# Redesigning a minibinder for a Eubacterium single-stranded DNA-binding protein

The target is a single-stranded DNA-binding protein from Eubacterium.

Target sequence: MLTNGVITHFEKLVGYRSKTYKAYFEKQDNSKNSKDGEKASHALFVAVPTLKELPFQNGDLIVIGKCSLKIDNTSEKAKSDSYRQLRNNCKVYTVSSVEPCLFGSKRMWHYELGCD

Starting binder: SERMERVYRRLLEALDRAEAEREANELEELLQGLLFAMRNGGVPPPSFKPLPELMAEGERAIEEAARRQ

This is the structural model for those sequences.
Amino acid sequence: MLTNGVITHFEKLVGYRSKTYKAYFEKQDNSKNSKDGEKASHALFVAVPTLKELPFQNGDLIVIGKCSLKIDNTSEKAKSDSYRQLRNNCKVYTVSSVEPCLFGSKRMWHYELGCD
Amino acid sequence: SERMERVYRRLLEALDRAEAEREANELEELLQGLLFAMRNGGVPPPSFKPLPELMAEGERAIEEAARRQ
């Protein structure tokens, strides 16, 4: 499957631990609302090619590109401070929909993420 | 659309049976263009062929694969 870059995924349920994935991503134009009175339902569309299940869930964070910032879980203050640092220094998208597409040819196996 | 979804599924079946790497690559590109069009109101991203071409090529590829199997 075609990819156009990488994303950094922060997994909420494990303290926002992060991993990079090759992906296809496209920012969607939510300001373009003329046709059908509706527009793309998400600010960011991401397709992640995979041969296995991946831990994407709603509430997870996505940053386009390889992000070196980490969430520090050693205390509540450290976690809060590092979370603020991430959001202040990166455009952070929040996963709002997850569709696993793990059927048919393995060449087309992927996850689809709707992010806002 | 129901037609796009049907063509997509039949192309998936053709890809699963494809033996030649060139055929598999061509089917994969068509499948990805259709998938993204279905997620974007029938409009594929700029790097893909327009929807009418994707559909026409997809239907031809389904017929060609059917003749071999």
């Amino acid at each position: 499957m075609l990819t156009n870059g990488v994303i950094t995924h922060f997994e909420k349920l494990v303290g926002y631990r992060s991993k990079t994935y090759k992906a296809y991503f496209e920012k969607q134009d939510n300001s373009k609302n003329s046709k059908d009175g509706e527009k793309a339902s998400h600010a960011l569309f991401v397709a992640v090619p995979t041969l296995k299940e991946l831990p994407f869930q709603n509430g997870d964070l996505i940053v386009i590109g390889k992000c070196s910032l980490k969430i520090d879980n050693t205390s509540e203050k450290a976690k809060s401070d590092s979370y603020r640092q991430l959001r202040n220094n990166c455009k952070v998208y929040t996963v709002s929909s997850v569709e696993p597409c793990l059927f048919g040819s393995k060449r087309m196996w992927h996850y689809e993420l709707g992010c806002d | 659309s129901e037609r796009m979804e049907r063509v997509y599924r039949r192309l998936l079946e053709a890809l699963d049976r494809a033996e030649a790497e060139r055929e598999a690559n061509e089917l994969e590109e068509l499948l990805q263009g259709l998938l993204f069009a279905m997620r974007n109101g029938g409009v594929p991203p700029p790097s893909f062929k327009p929807l009418p071409e994707l559909m026409a090529e997809g239907e031809r590829a389904i017929e060609e694969a059917a003749r071999r199997q």

Every structure here is computed, and effects on binding are estimated from those models, not measured.

## 1. What do the binder changes D16E, A24V, L35P and R39E do together?

Prediction: The calculation strongly disfavors this mutant relative to its parent, the best design so far, which here is the starting binder.

In the parent, D16 on helix 1 grazes target S105, while A24 and L35 on helix 2 rest against target R107 and H110, respectively. Binder R39 lies on target F45 and forms salt bridges with target E99 and E112. The mutant cannot be placed reliably. Proline may distort helix 2, and E39 would face like charges, but the effects cannot be separated.

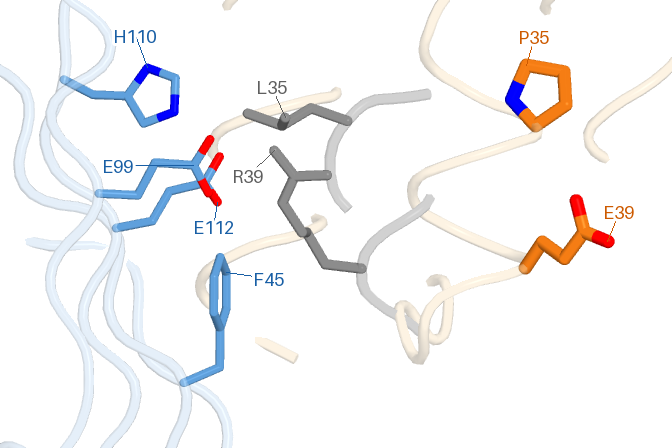
R39E and L35P near target F45, E99, H110 and E112, with old side chains in gray, new ones in orange and target residues in blue. Here and below, any dashes link polar atoms that lie close in one sampled model; some don't hold up in repeat predictions, and the text doesn't count them.

## 2. How does the binder fare with L12F, L15F, Q32V and L35H?

Prediction: The combination is predicted to be very damaging.

On helix 1, the parent's L12 sits against target F103 and M108, and its L15 against target S105 and R107. On helix 2, Q32 touches target M1 and L2 and hydrogen-bonds to the latter's backbone. Valine cannot supply that side-chain bond, and the rings replacing the leucines may fit poorly, though no dependable model shows this.

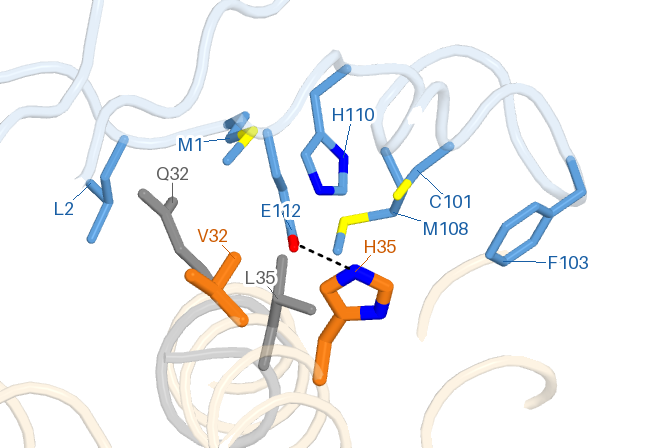
L35H and Q32V with target M1, L2, F103, M108 and H110.

## 3. Does E29R make a difference?

Prediction: E29R is predicted to be tolerated, with about the same result as the parent, and is not kept.

Neither glutamate nor arginine makes a lasting target contact from this helix 2 position, which probably explains why reversing the charge matters so little.

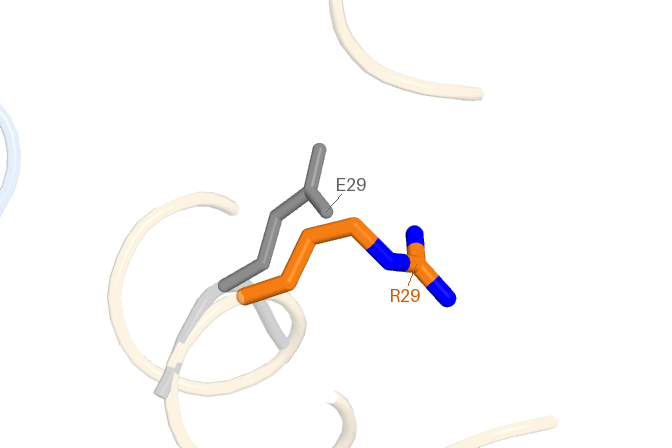
E29R, with no target residue near enough to draw.

## 4. What happens with L15F and E28N?

Prediction: This pair is heavily disfavored by the calculation.

The parent's E28, on helix 2, hydrogen-bonds to the backbone of target M1 and forms a salt bridge with target R107. Asparagine is shorter and neutral, so it cannot preserve the charge pair, and binder F15 could crowd the same arginine. Either might explain why the mutant finds no convincing position.

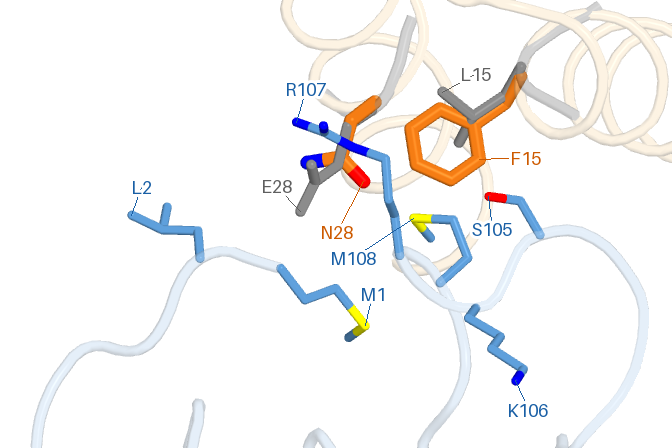
E28N and L15F beside target M1, S105, R107 and M108.

## 5. What about L15Y, E28Y, Q32V and F36R?

Prediction: Together they are predicted to be severely damaging.

Binder F36, on helix 2, normally nestles among target M1, Y24, F45 and A47, a largely nonpolar patch that seems ill suited to arginine. The mutant also gives up the polar side chains of E28 and Q32 and enlarges position 15. Its placement is uncertain, and no single change can take the blame.

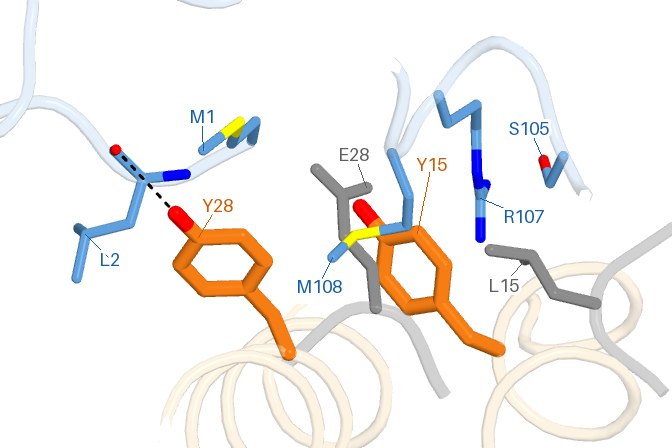
E28Y and L15Y near target M1, L2, S105, R107 and M108.

## 6. What does Y8R do alone?

Prediction: In this parent, Y8R is strongly disfavored.

Y8, on helix 1, only brushes target M108 and H110, yet with arginine there the complex is no longer modelled reliably. Such light contacts do not explain so large an effect.

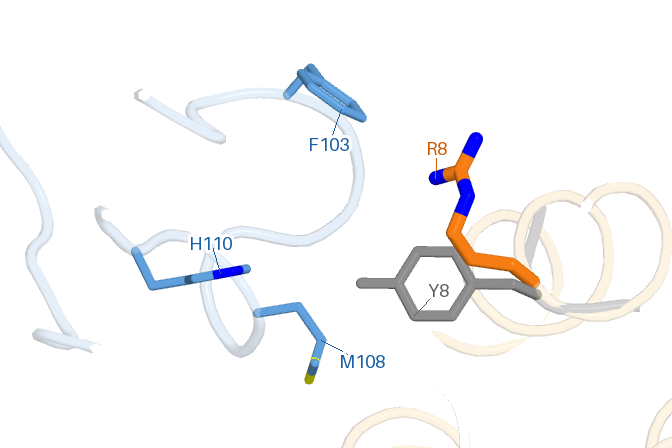
Y8R with target F103, M108 and H110.

## 7. How do L12R and N25E compare with the parent?

Prediction: The calculation disfavors them by a wide margin.

The parent's N25, on helix 2, hydrogen-bonds to target R107, and its L12 covers target F103 and M108. A long, positive side chain may be awkward at position 12, or glutamate may upset the hydrogen bond. Without a trustworthy structure of the mutant, both remain guesses.

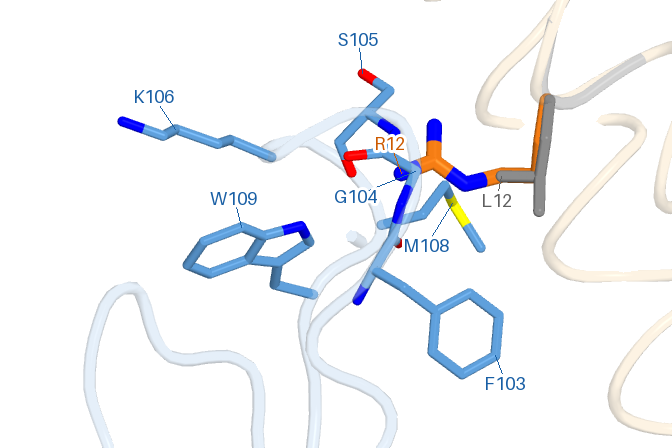
L12R beside target F103, G104, S105 and M108.

## 8. What is the effect of A24V by itself?

Prediction: Here A24V is predicted to be damaging.

Binder A24 already touches target R107, and the valine mutant has no well-defined position on the target. A branched side chain may be hard to accommodate in this particular parent, but the contacts do not establish that.

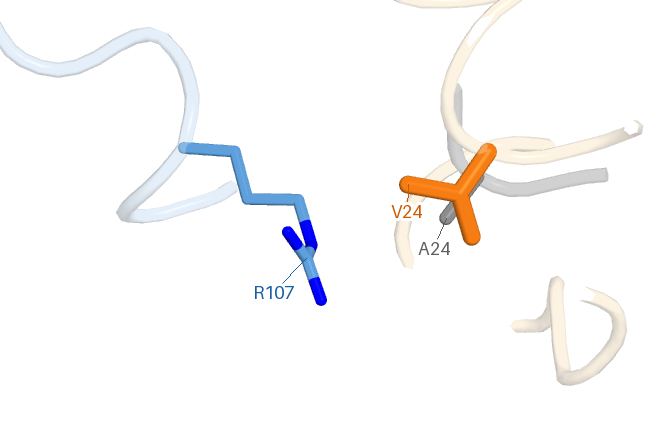
A24V next to target R107.

## 9. What follows from F36K?

Prediction: F36K is sharply disfavored, leaving the starting binder as the parent.

This change isolates the ring that sits among target M1, Y24, F45 and A47. Lysine lacks its broad, flat surface and carries a charge that is costly to bury. No reliable complex emerges, suggesting that binder F36 is a hydrophobic anchor.

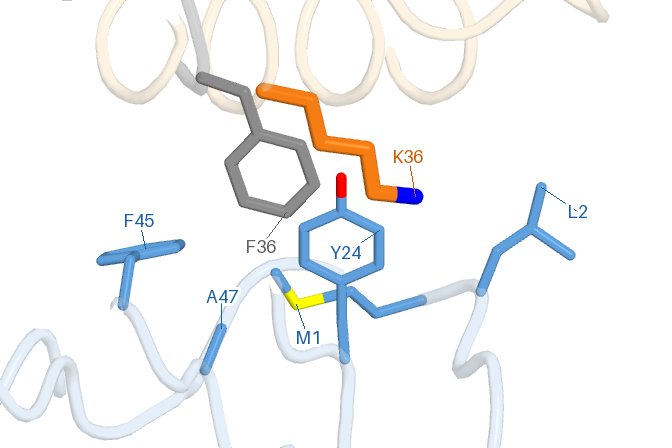
F36K among target M1, L2, Y24, F45 and A47.

## 10. Where do L12E, E29R, L31I and N40D lead?

Prediction: The calculation favors this mutant, and it becomes the parent with all four changes.

Where L12 met target F103 and M108, binder E12 lies against target G104 and hydrogen-bonds to both the backbone and side chain of target S105. On helix 2, I31 preserves the contact with target M108, R29 grazes target L2, and D40 drops a faint contact with target Q28.

Elsewhere, binder D16 gains a hydrogen bond to target S105, while binder E28 and S47 pick up target M108 and Y24, respectively. Packing is lost from binder A24, L35 and R39 to target R107, H110 and F45, respectively. Carboxylates suit a loop offering hydrogen-bond donors, so E12 is a plausible contributor, though it is not tested alone.

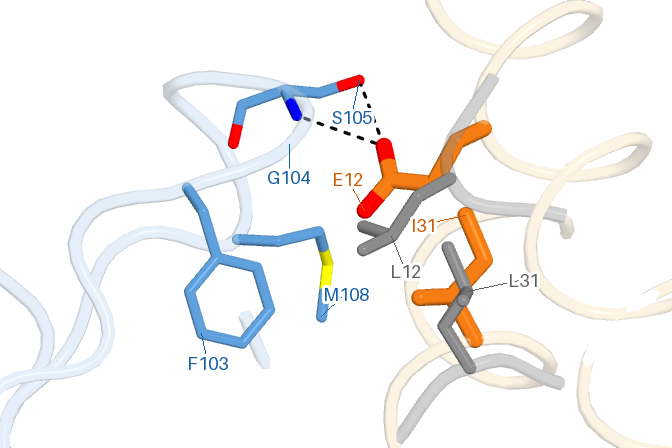
L12E and L31I with target F103, G104, S105 and M108.

## 11. What happens when Y8R is paired with S47D?

Prediction: The pair is predicted to be advantageous, and both changes carry forward.

In the binder's loop, D47 keeps serine's contact with target Y24 and adds a hydrogen bond, a natural pairing for a carboxylate and a tyrosine. Binder R8 has no steady partner, whereas Y8 skimmed target F103 and G104. Binder L15 gains target M108, and binder R39 regains target F45. Against that, binder E12 loses its bond to the side chain of target S105, and binder D40 approaches the like-charged target E26.

Y8R was strongly disfavored in the starting binder, so either the new background accommodates it or S47D outweighs its cost.

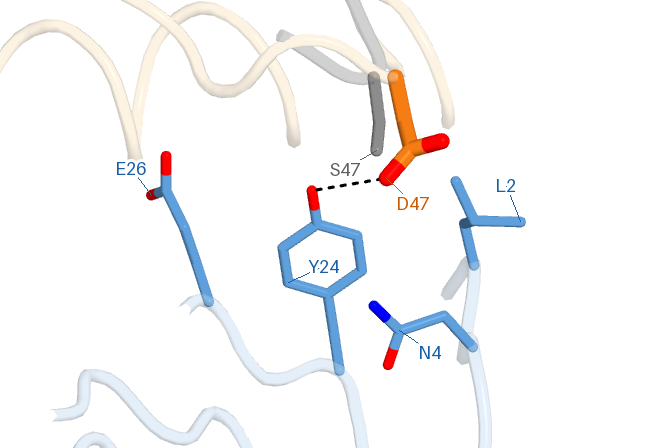
S47D near target L2, N4, Y24 and E26.

## 12. How does L35R fare?

Prediction: L35R is favored by the calculation and joins the parent.

L35 has only glancing contact with target M108 and H110 at this stage. Arginine reaches target F103, lying against it and hydrogen-bonding to its backbone, while binder E12 and D16 settle against target S105. The gain likely reflects arginine's combination of a long stem for packing and a tip that donates hydrogen bonds.

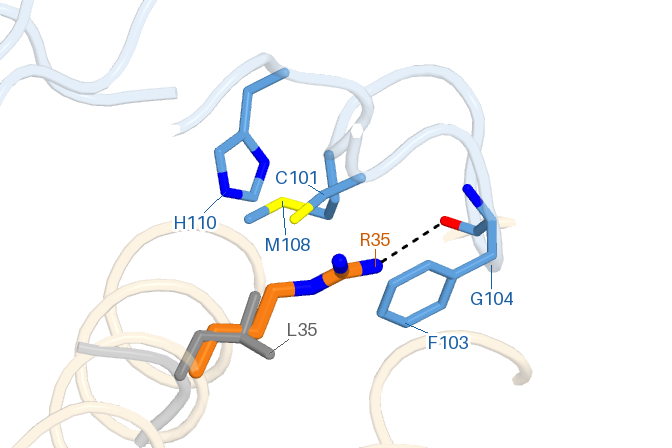
L35R with target C101, F103, G104, M108 and H110.

## 13. What comes of L15V, E21S, R29V and F48Y?

Prediction: These changes are predicted to be highly damaging.

Binder V15 keeps leucine's contact with target R107 but loses target M108. On helix 2, S21 gives up a salt bridge to target R107, and V29 no longer reaches target L2. In the loop, Y48 loses phenylalanine's contacts with target L2 and Y24.

The whole binder shifts, breaking its R39 salt bridge to target E112, along with its P45 contact and D47 hydrogen bond to target Y24. Shortening several side chains while altering the loop probably removes too much support at once.

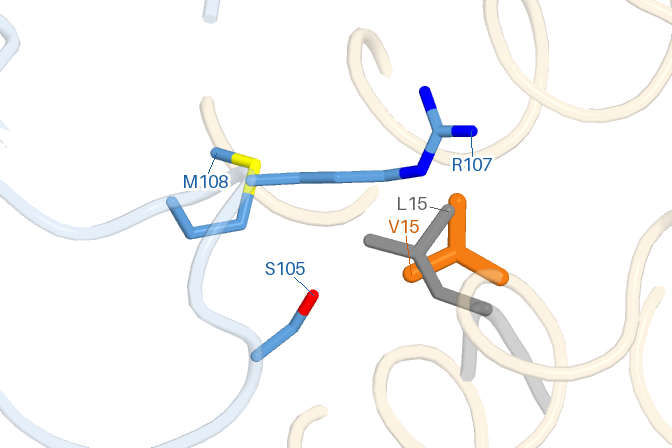
L15V beside target S105, R107 and M108.

## 14. What does Q32M do?

Prediction: The calculation disfavors Q32M.

Methionine retains contact with target M1 and L2 and even adds target Y24, although binder D47 stops packing against that tyrosine. The hydrogen bond to the backbone of target L2 disappears. That bond appears to be worth more than the extra nonpolar contact.

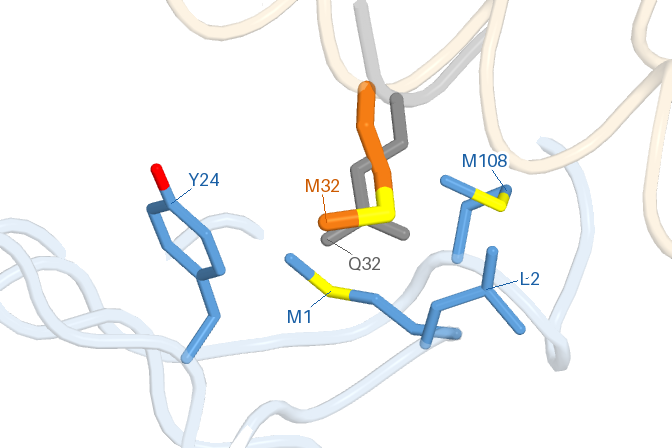
Q32M with target M1, L2, Y24 and M108.

## 15. How does A24M compare with the parent?

Prediction: A24M is strongly disfavored.

Alanine now scarcely reaches target R107. Methionine makes fuller contact, but binder E12 and D16 lose their packing against target S105. The long side chain may nudge helix 1 away from the target loop, gaining one contact at the expense of others.

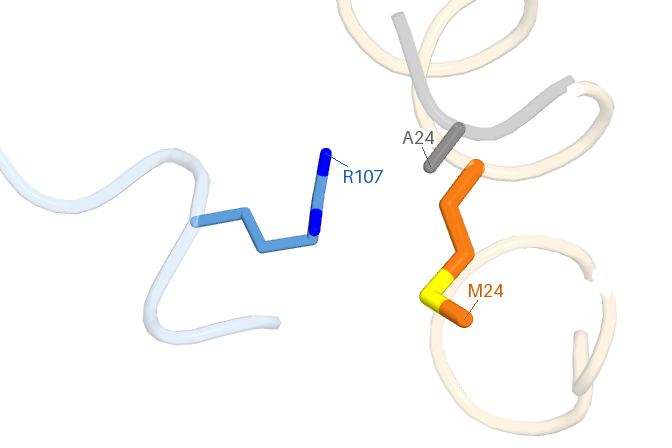
A24M next to target R107.

## 16. What does A24V do in the current parent?

Prediction: This time A24V is predicted to be advantageous, and it is kept.

Valine also firms up the contact with target R107, but leaves the packing on target S105 intact. Binder E28 loses its packing against target R107, though not the salt bridge, and binder R39 loses its salt bridge to target E112.

Why the difference from mutant 8? There, alanine already rested on the arginine. Here it leaves what may be a small gap, enough for valine but not methionine.

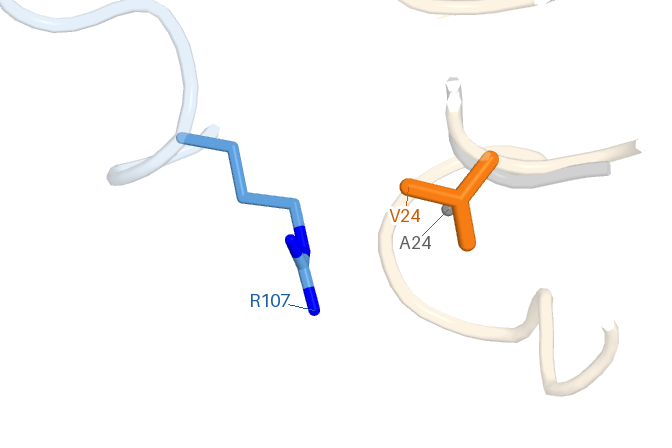
A24V alongside target R107.

## 17. What is the result of F36I with R39M?

Prediction: The calculation disfavors this mutant heavily.

Isoleucine is hydrophobic but lacks the ring that binder F36 presents to target M1, Y24, F45 and A47. Methionine replaces a charged side chain lying on target F45. The complex cannot be modelled with confidence. Alongside F36K, this suggests that shape matters at position 36, although R39M may share the blame.

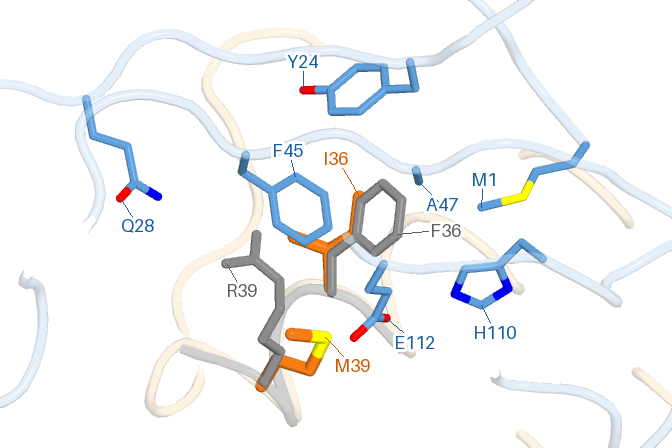
F36I and R39M near target M1, Y24, F45, A47 and E112.

## 18. How do E12I, R29I, I31Y and D47E play out?

Prediction: The set is predicted to be very damaging, and the parent stands.

Binder I12 cannot reproduce glutamate's hydrogen bond to the backbone of target S105. Binder Y31 may crowd target M108, and the longer E47 may misalign the bond to target Y24. Binder R29 only grazed target L2, so it has less to lose. With no credible placement for the mutant, these explanations are tentative.

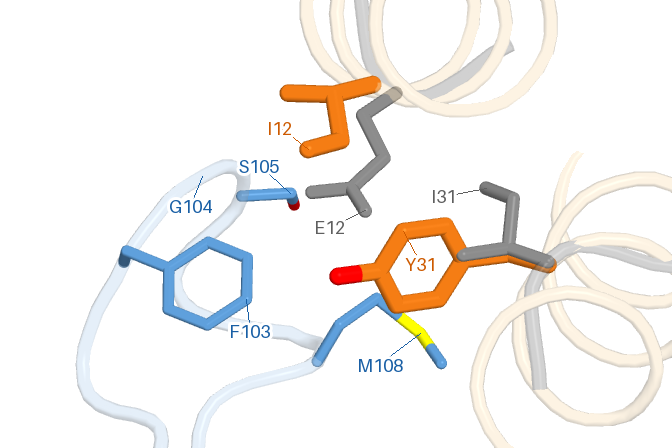
E12I and I31Y with target F103, G104, S105 and M108.

## What does this target want from a binder?

The best design is mutant 16, which the calculation strongly favors over the start and models with a confident interface. It carries Y8R, L12E, A24V, E29R, L31I, L35R, N40D and S47D.

Final binder: SERMERVRRRLEEALDRAEAEREVNELERLIQGLRFAMRDGGVPPPDFKPLPELMAEGERAIEEAARRQ

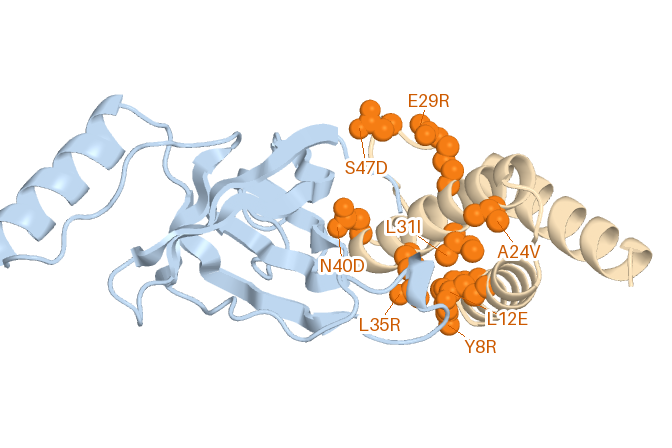
The final complex, with the target in pale blue, the binder in pale orange and side chains that differ from the start as orange spheres.

The predictions favor an aromatic anchor, binder F36, in the patch formed by target M1, Y24, F45 and A47. Nearby, the binder's loop presents nonpolar P45 and F48 and hydrogen-bonding D47 to target Y24. Around target R107 and M108, the models prefer moderately sized aliphatic side chains: binder L15, V24 and I31.

They also favor polar side chains that reach the target's backbone. Binder E12, E28, Q32 and R35 bond to it at target S105, M1, L2 and F103, respectively. Acidic groups serve further roles, with binder D16 bonding to target S105 and binder E28 pairing with target R107.

The predictions argue against lysine at binder position 36 and methionine at 24 or 32. Proline in helix 2, rings at 15 or 31 and loss of the acid at 28 also look risky, although they appear only in combinations. Context matters too: A24V and Y8R are each disfavored in the starting binder, yet both belong to the design predicted to bind best.